A tryptophan in a loop of the target, a DUF4374 domain-containing protein from Bacteroides, marks a site that also includes tyrosine-rich strands. The starting design is a 77-residue minibinder. All structures and outcomes here are computed, and none rests on a binding measurement.

Target: MTVSDNKIYITYYLTDETKKPSVTRYINKAYVAVYSYPELEYITTMEDERAAIAGSWNAYNGIFQTESGNMYTFSNTSIANGFTENSTKKAAFLHIPKGTTQFDDYYFDVETAARGLKPVHLQYLGNGKFFAQVSTLQSEEMTRWADKELKACIIDVKEKTVKDNGIRKLPSVISH

Starting design: MAKKRKLRLNINFPAPASPEALDALKEEVKAELKKKKGLSPRDKIKLVLKLILKFAEKNGMKPGNIPIGSIIIEIED

Computed backbone of the complex, before any changes:
């Protein structure tokens, strides 16, 4: 979650516990609930079909506020998060301008920029840059706990690029 | 329709929160949601936000962008 302009923005997703994987029914849309801060009154729910669920099953953050107060959501489609089937969307960033409760037209397909590879963990570094642990396996080769086949990348949401950081040995952060 | 649906929030905490403190918060959230099963999903989210903000204040944390450490709190309908 993040707090901007007297509002709380919180990514969430729904699961159907009668299914395996439990996210199948709700996987192909990003959701952000918006509440007033500090009053905590419901304002709206934002939805966007250009991306899958924002965030991950392993509690990685799905929404990030930049220094200007603008916000980005990240939708992860990694198999490690139970999204291996029924997703028609790419791993992607969407954008929410400061002071708004709507996604704008910004769209960044990270999966294509990473030549078909999927990020499994992101950490915001500032200035529109993220440190990312990216699977070196194609989606068909990934396991639910593909923690041995990661590389470090820098993702730039302003330039829409994914660059290899040259680091070869990374432990998985998606287990547990 | 009999629903086995859960709402899962992506909640991020400042890095200094201990595993024990986070587990205690998770158990408190589960207990409070169990007491108030009749709440709408929106009111369940409001309850979870209140508990999280109280935890952040008690531990000298600010709501905002994440340091290290994340938690998903499962909320049953």
């Amino acid at each position: 979650m993040t707090v901007s302009d007297n509002k709380i923005y919180i990514t969430y997703y729904l699961t159907d516990e009668t299914k395996k994987p439990s996210v199948t029914r709700y996987i192909n849309k990003a959701y952000v609930a918006v509440y007033s801060y500090p009053e905590l009154e419901y304002i709206t729910t934002m939805e966007d079909e250009r991306a899958a669920i924002a965030g991950s099953w392993n509690a990685y953050n799905g929404i990030f506020q930049t220094e200007s107060g603008n916000m980005y959501t990240f939708s992860n489609t990694s198999i490690a998060n139970g999204f291996t089937e029924n997703s028609t969307k790419k791993a992607a960033f969407l954008h929410i301008p400061k002071g708004t409760t709507q996604f704008d037209d910004y769209y960044f397909d990270v999966e294509t920029a990473a030549r078909g590879l999927k990020p499994v963990h992101l950490q915001y570094l500032g200035n529109g840059k993220f440190f990312a642990q990216v699977s070196t396996l194609q989606s068909e080769e990934m396991t639910r706990w593909a923690d041995k086949e990661l590389k470090a990348c820098i993702i730039d949401v302003k330039e829409k690029t994914v660059k290899d950081n040259g680091i070869r040995k990374l432990p998985s952060v998606i287990s547990h | 329709m009999a629903k086995k649906r859960k709402l899962r929030l992506n909640i991020n905490f400042p890095a200094p929160a201990s595993p024990e403190a986070l587990d205690a918060l998770k158990e408190e959230v589960k207990a409070e949601l169990k007491k108030k099963k009749g709440l709408s999903p929106r009111d369940k989210i409001k309850l979870v936000l209140k508990l999280i903000l109280k935890f952040a204040e008690k531990n000298g944390m600010k709501p905002g962008n994440i340091p290290i450490g994340s938690i998903i709190i499962e909320i049953e309908d």

The binder's first strand pairs with the target strand carrying Y13 and T15, its second helix lies against target Y35 and L40, and its second strand reaches the tryptophan, W57. Each round makes substitutions in the reference, the best design so far.

## Round 1

K6->R + I45->L + L53->F gives a far poorer predicted binder. Binder F53 reaches more of the target, adding M1, V3 and I8, and L45 adds target I10. However, binder positions 6 and 10 lose backbone hydrogen bonds to target T15 and T11, so the extra packing may come at the expense of strand pairing.

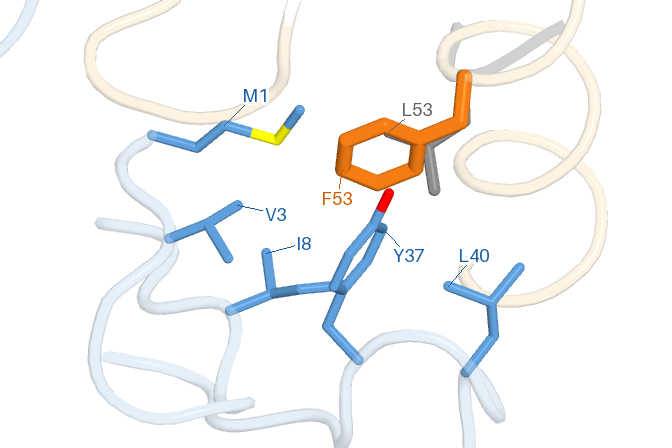
L53->F beside target M1, V3, I8, Y37 and L40, with the old side chain gray, the new one orange and target residues blue. Here and below, any dashes link polar atoms that lie close in one sampled model; the text counts only contacts that most of the models share.

## Round 2

With L7->P + L9->Y + I52->V, predicted affinity decreases. Binder L7 and L9 lose their packing on target Y12, L14 and I10, the pose shifts, and backbone bonds to target Y13 and T15 disappear. Proline lacks an amide hydrogen and plausibly disrupts the strand.

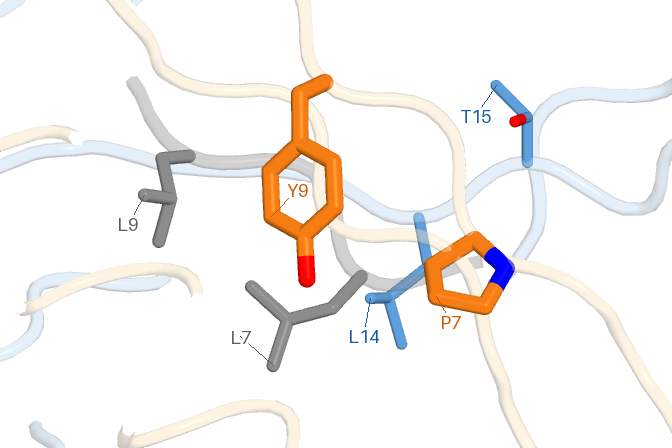
L7->P + L9->Y with target L14 and T15, the old binder overlaid on the new pose.

## Round 3

K6->E + N10->K + L49->E is strongly disfavored by the calculation. No reliable pose emerges, so any explanation is tentative. Glutamate at binder position 49 would put a charge against target I8, Y35 and L40, and at position 6 it could repel target E17.

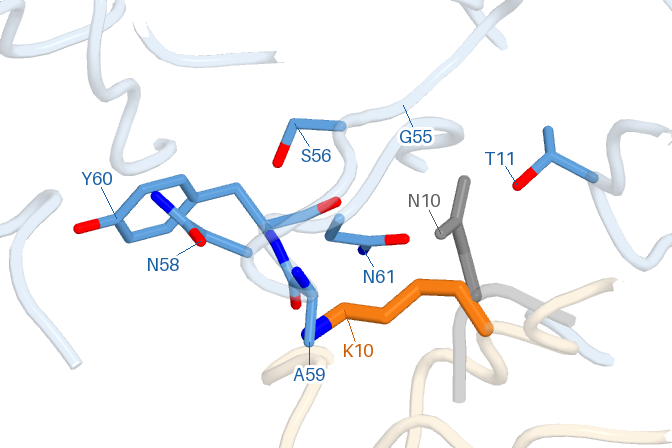
N10->K overlaid on the earlier pose, near target T11, S56, Y60 and N61.

## Round 4

N12->P + R42->P + N65->D leaves predicted affinity about unchanged. Binder P12 still rests on target N61, and P42 keeps the backbone bond to target Y35 and the packing on Y42. Hydrogen bonds from the old binder R42 and N65 vanish at no evident net cost.

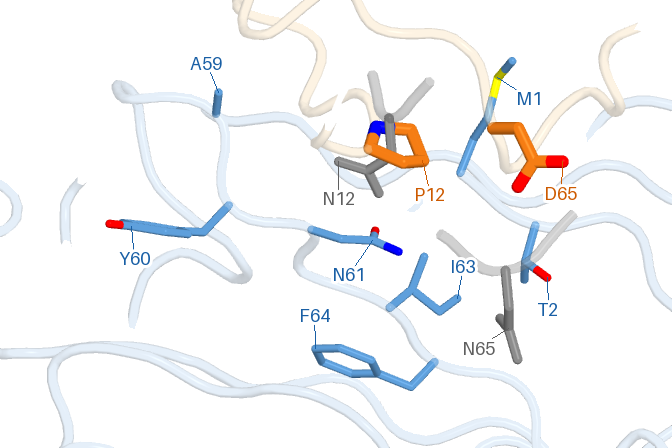
N12->P + N65->D near target T2, Y60, N61 and F64.

## Round 5

The calculation is indifferent to L7->I + L9->V + N65->I. Binder I7 and V9 preserve the leucines' contacts with target Y12, L14 and I10, as expected of branched residues suited to strands. Binder I65 trades hydrogen bonds for packing on target Q65.

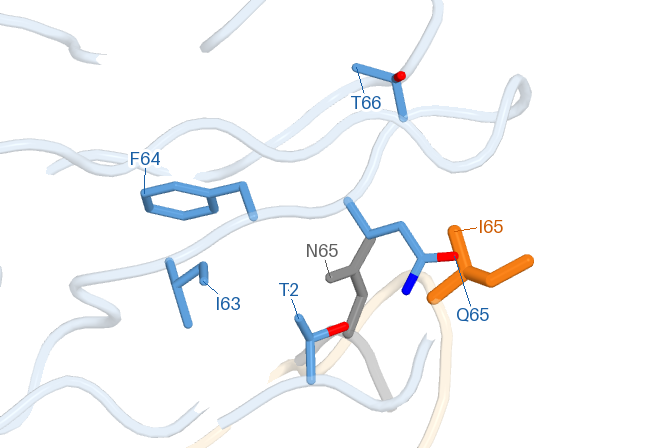
N65->I near target T2, F64 and Q65.

## Round 6

N10->G + P41->I + I75->L yields a better predicted binder and becomes the reference. Binder I41 packs on target L14, where proline made no stable contact, and this added nonpolar contact may explain the gain. Binder G10 gives up the asparagine's hydrogen bonds, including those to target T11, while position 75 stays off the interface.

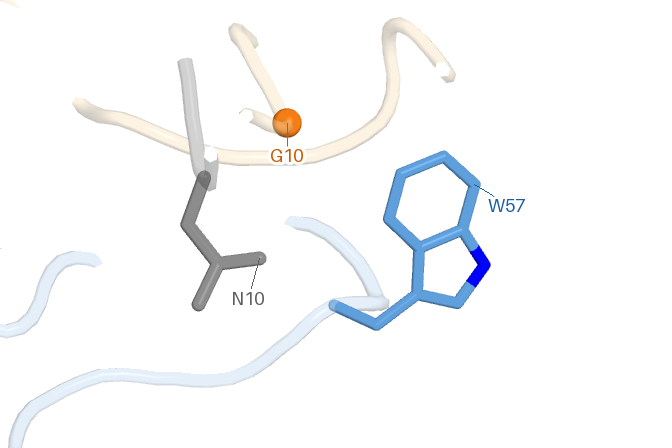
N10->G with target W57, the old binder overlaid on the new pose.

## Round 7

Predicted affinity holds roughly steady with R8->K + K50->P + I52->M, and the reference stays. Binder K8 rests on target W57 in place of the arginine's T15 contact and E17 salt bridge. The pose shifts, and new hydrogen bonds from binder I68 and S70 to target M1 and T11 may offset the losses.

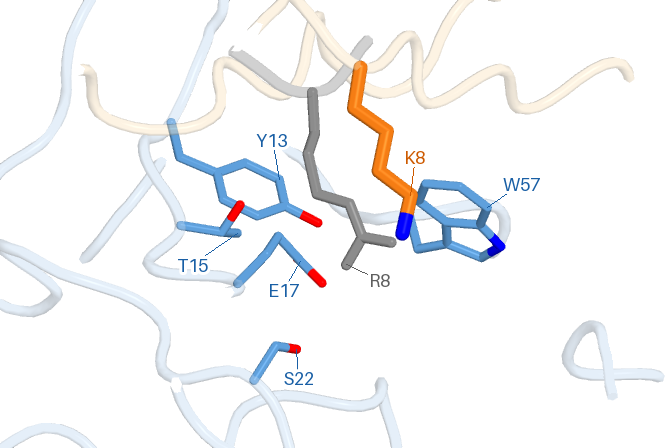
R8->K near target Y13, T15, E17 and W57.

## Round 8

L9->I + L33->A + A56->M is favored by the calculation and is carried forward. Binder M56 reaches target M1, which the short alanine did not, while I9 keeps the contact with target I10. Position 33 makes no stable contact either way. Binder I45 and L49 gain packing on target A33 and I10, suggesting a more closely seated helix.

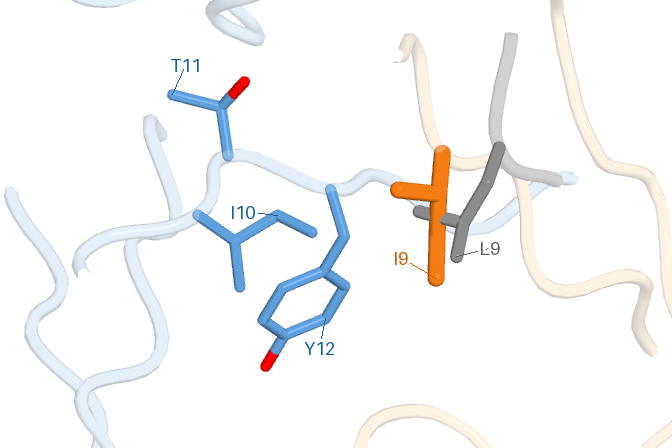
L9->I beside target I10, T11 and Y12.

## Round 9

Predicted affinity decreases sharply with K6->R + K46->N + L49->Y. Binder R6 keeps the lysine's contacts, but N46 no longer packs on target L40. Binder Y49 gains target M1 and leaves Y35 and L40, so the larger, more polar ring probably fits this patch less well than leucine.

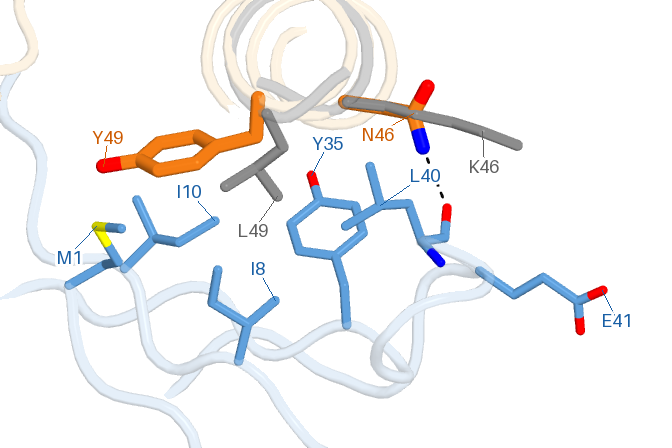
L49->Y + K46->N among target M1, I8, I10, Y35 and L40.

## Round 10

With K4->P + I72->N + D77->A, predicted affinity increases, giving a new reference. Binder N72 stays against target W57 and adds a hydrogen bond to its backbone, which an isoleucine side chain cannot form. Binder P4 retains the contacts with target E17 and T18 and may stiffen its loop, while A77 only grazes target L14. The individual contributions are unresolved.

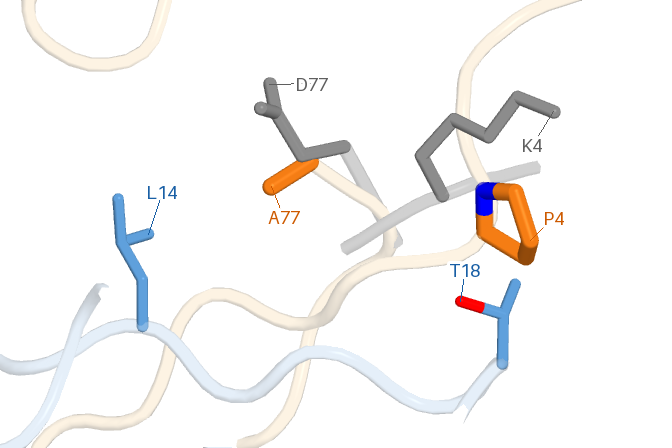
K4->P + D77->A with target L14 and T18.

## Round 11

K6->T + R8->F + I52->M is disfavored by the calculation. Binder F8 keeps the arginine's packing on target Y13, T15, W57 and F83, but loses the T15 hydrogen bond and E17 salt bridge. Binder T6 also leaves target E17, and M52 scarcely reaches target M1. Weaker engagement of target E17 is a plausible cause.

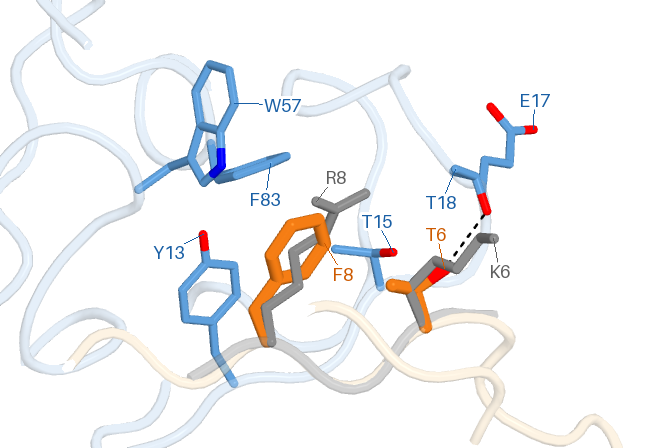
R8->F + K6->T near target Y13, T15, E17, W57 and F83.

## Round 12

A much poorer predicted binder results from K3->R + R8->W + L53->G. Binder W8 retains the packing but not the salt bridge, and R3 moves away from target R25. Binder G53 gives up all of the leucine's contacts with target M1, I8, Y37 and L40, probably leaving a gap and loosening the helix.

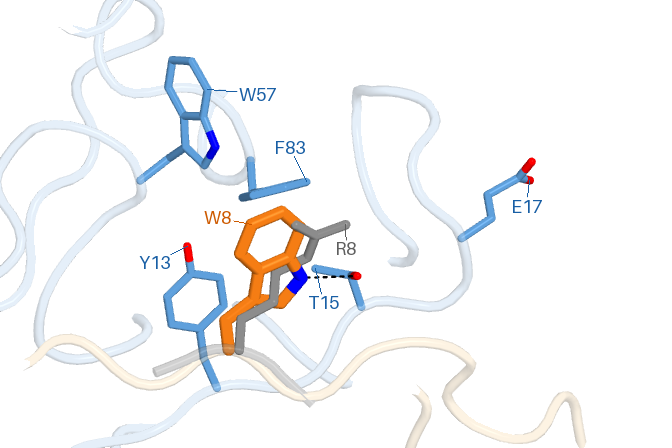
R8->W among target Y13, T15, E17, W57 and F83.

## Round 13

Predicted affinity decreases with K3->N + R42->P + L53->I. Binder I53 keeps target Y37 and L40 but loses M1 and I8, and N3 leaves target R25. Binder P42 loses the hydrogen bond to target Y42, as in the neutral round 4, which points tentatively to the other two substitutions.

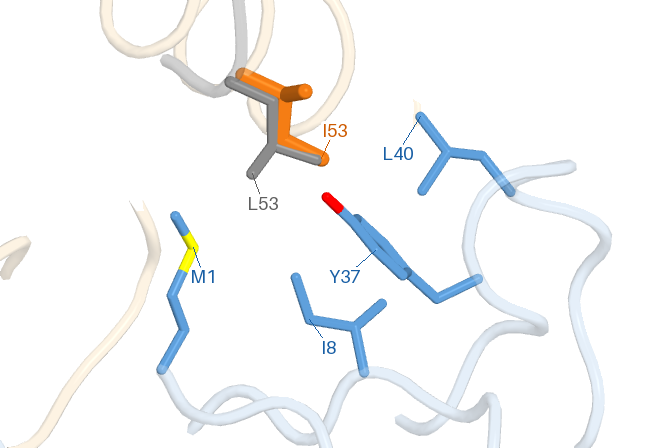
L53->I beside target M1, I8, Y37 and L40.

## Round 14

P4->L + K6->Q + R8->E makes a poorer predicted binder. Binder E8 replaces the salt bridge with a like charge near target E17 and loses target W57 and F83, so repulsion is a likely contributor. Binder Q6 keeps the lysine's contacts, whereas L4 loses target T18.

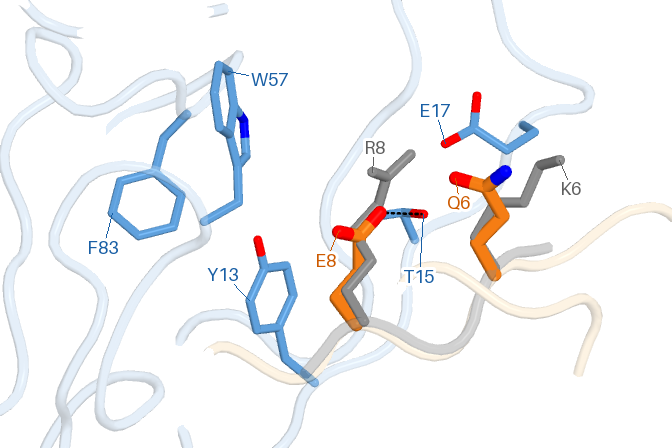
R8->E + K6->Q near target Y13, T15, E17, W57 and F83.

## Round 15

The calculation heavily disfavors R8->L + R42->V + I45->W. Without a dependable pose, the cause is uncertain. Leucine at binder position 8 cannot form a salt bridge with target E17, and tryptophan may be too bulky where binder I45 sat against target Y12, A33 and Y35.

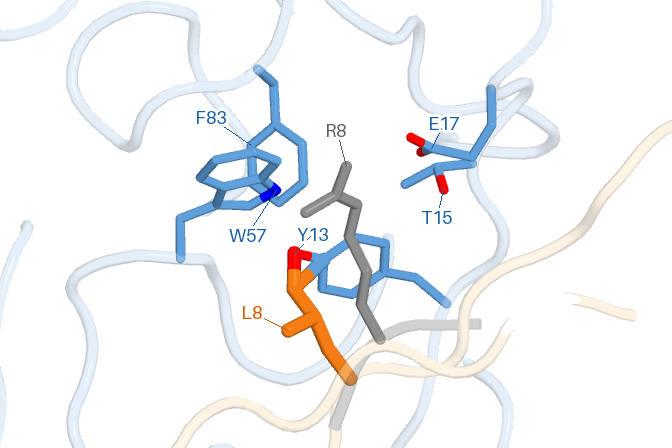
R8->L with target Y13, T15, E17, W57 and F83.

## Round 16

For K6->Q + R42->N + N72->D, predicted affinity decreases. Binder Q6 gains a hydrogen bond to target T18, but P4 loses its hold on target E17 and T18, and N42 drops the hydrogen bond to target Y42. Binder D72 no longer bonds to the backbone of target W57, perhaps because aspartate lacks a side-chain donor.

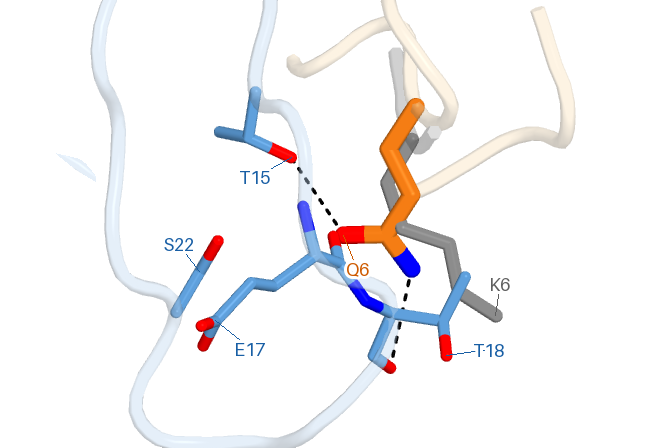
K6->Q near target T15, E17, T18 and S22.

## What the predictions favor

The best design comes from round 10 and combines the substitutions of rounds 6, 8 and 10. It is a far better predicted binder than the start, with a confidently modelled interface.

Final design: MAKPRKLRIGINFPAPASPEALDALKEEVKAEAKKKKGLSIRDKIKLVLKLILKFMEKNGMKPGNIPIGSINIELEA

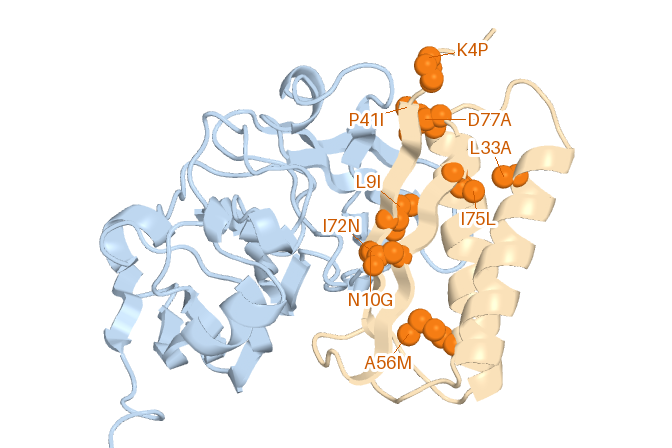
The final complex, with the target pale blue, the binder pale orange and side chains that differ from the start as orange spheres.

Because substitutions come in groups, preferences at single positions are inferences. The predictions favor an intact first binder strand paired with target Y13 and T15, with aliphatic residues at binder positions 7 and 9. Binder position 8 favors a long, positive side chain: arginine spans the target's aromatic rings and reaches E17, and only the set containing lysine matches it. Every replacement of binder K6 accompanies a predicted loss.

On the second helix, the calculation favors medium-sized nonpolar residues: binder I41 on target Y12 and L14, I45 and L49 around target Y35, L53 on target Y37 and L40, and M56 on target M1. At binder position 72, it favors asparagine bonded to the backbone of target W57. Binder positions 12 and 65 appear more tolerant.

The predictions argue against proline at binder position 7, acidic residues facing target E17, charge at binder position 49, aromatic bulk at 45, 49 or 53, and glycine at 53.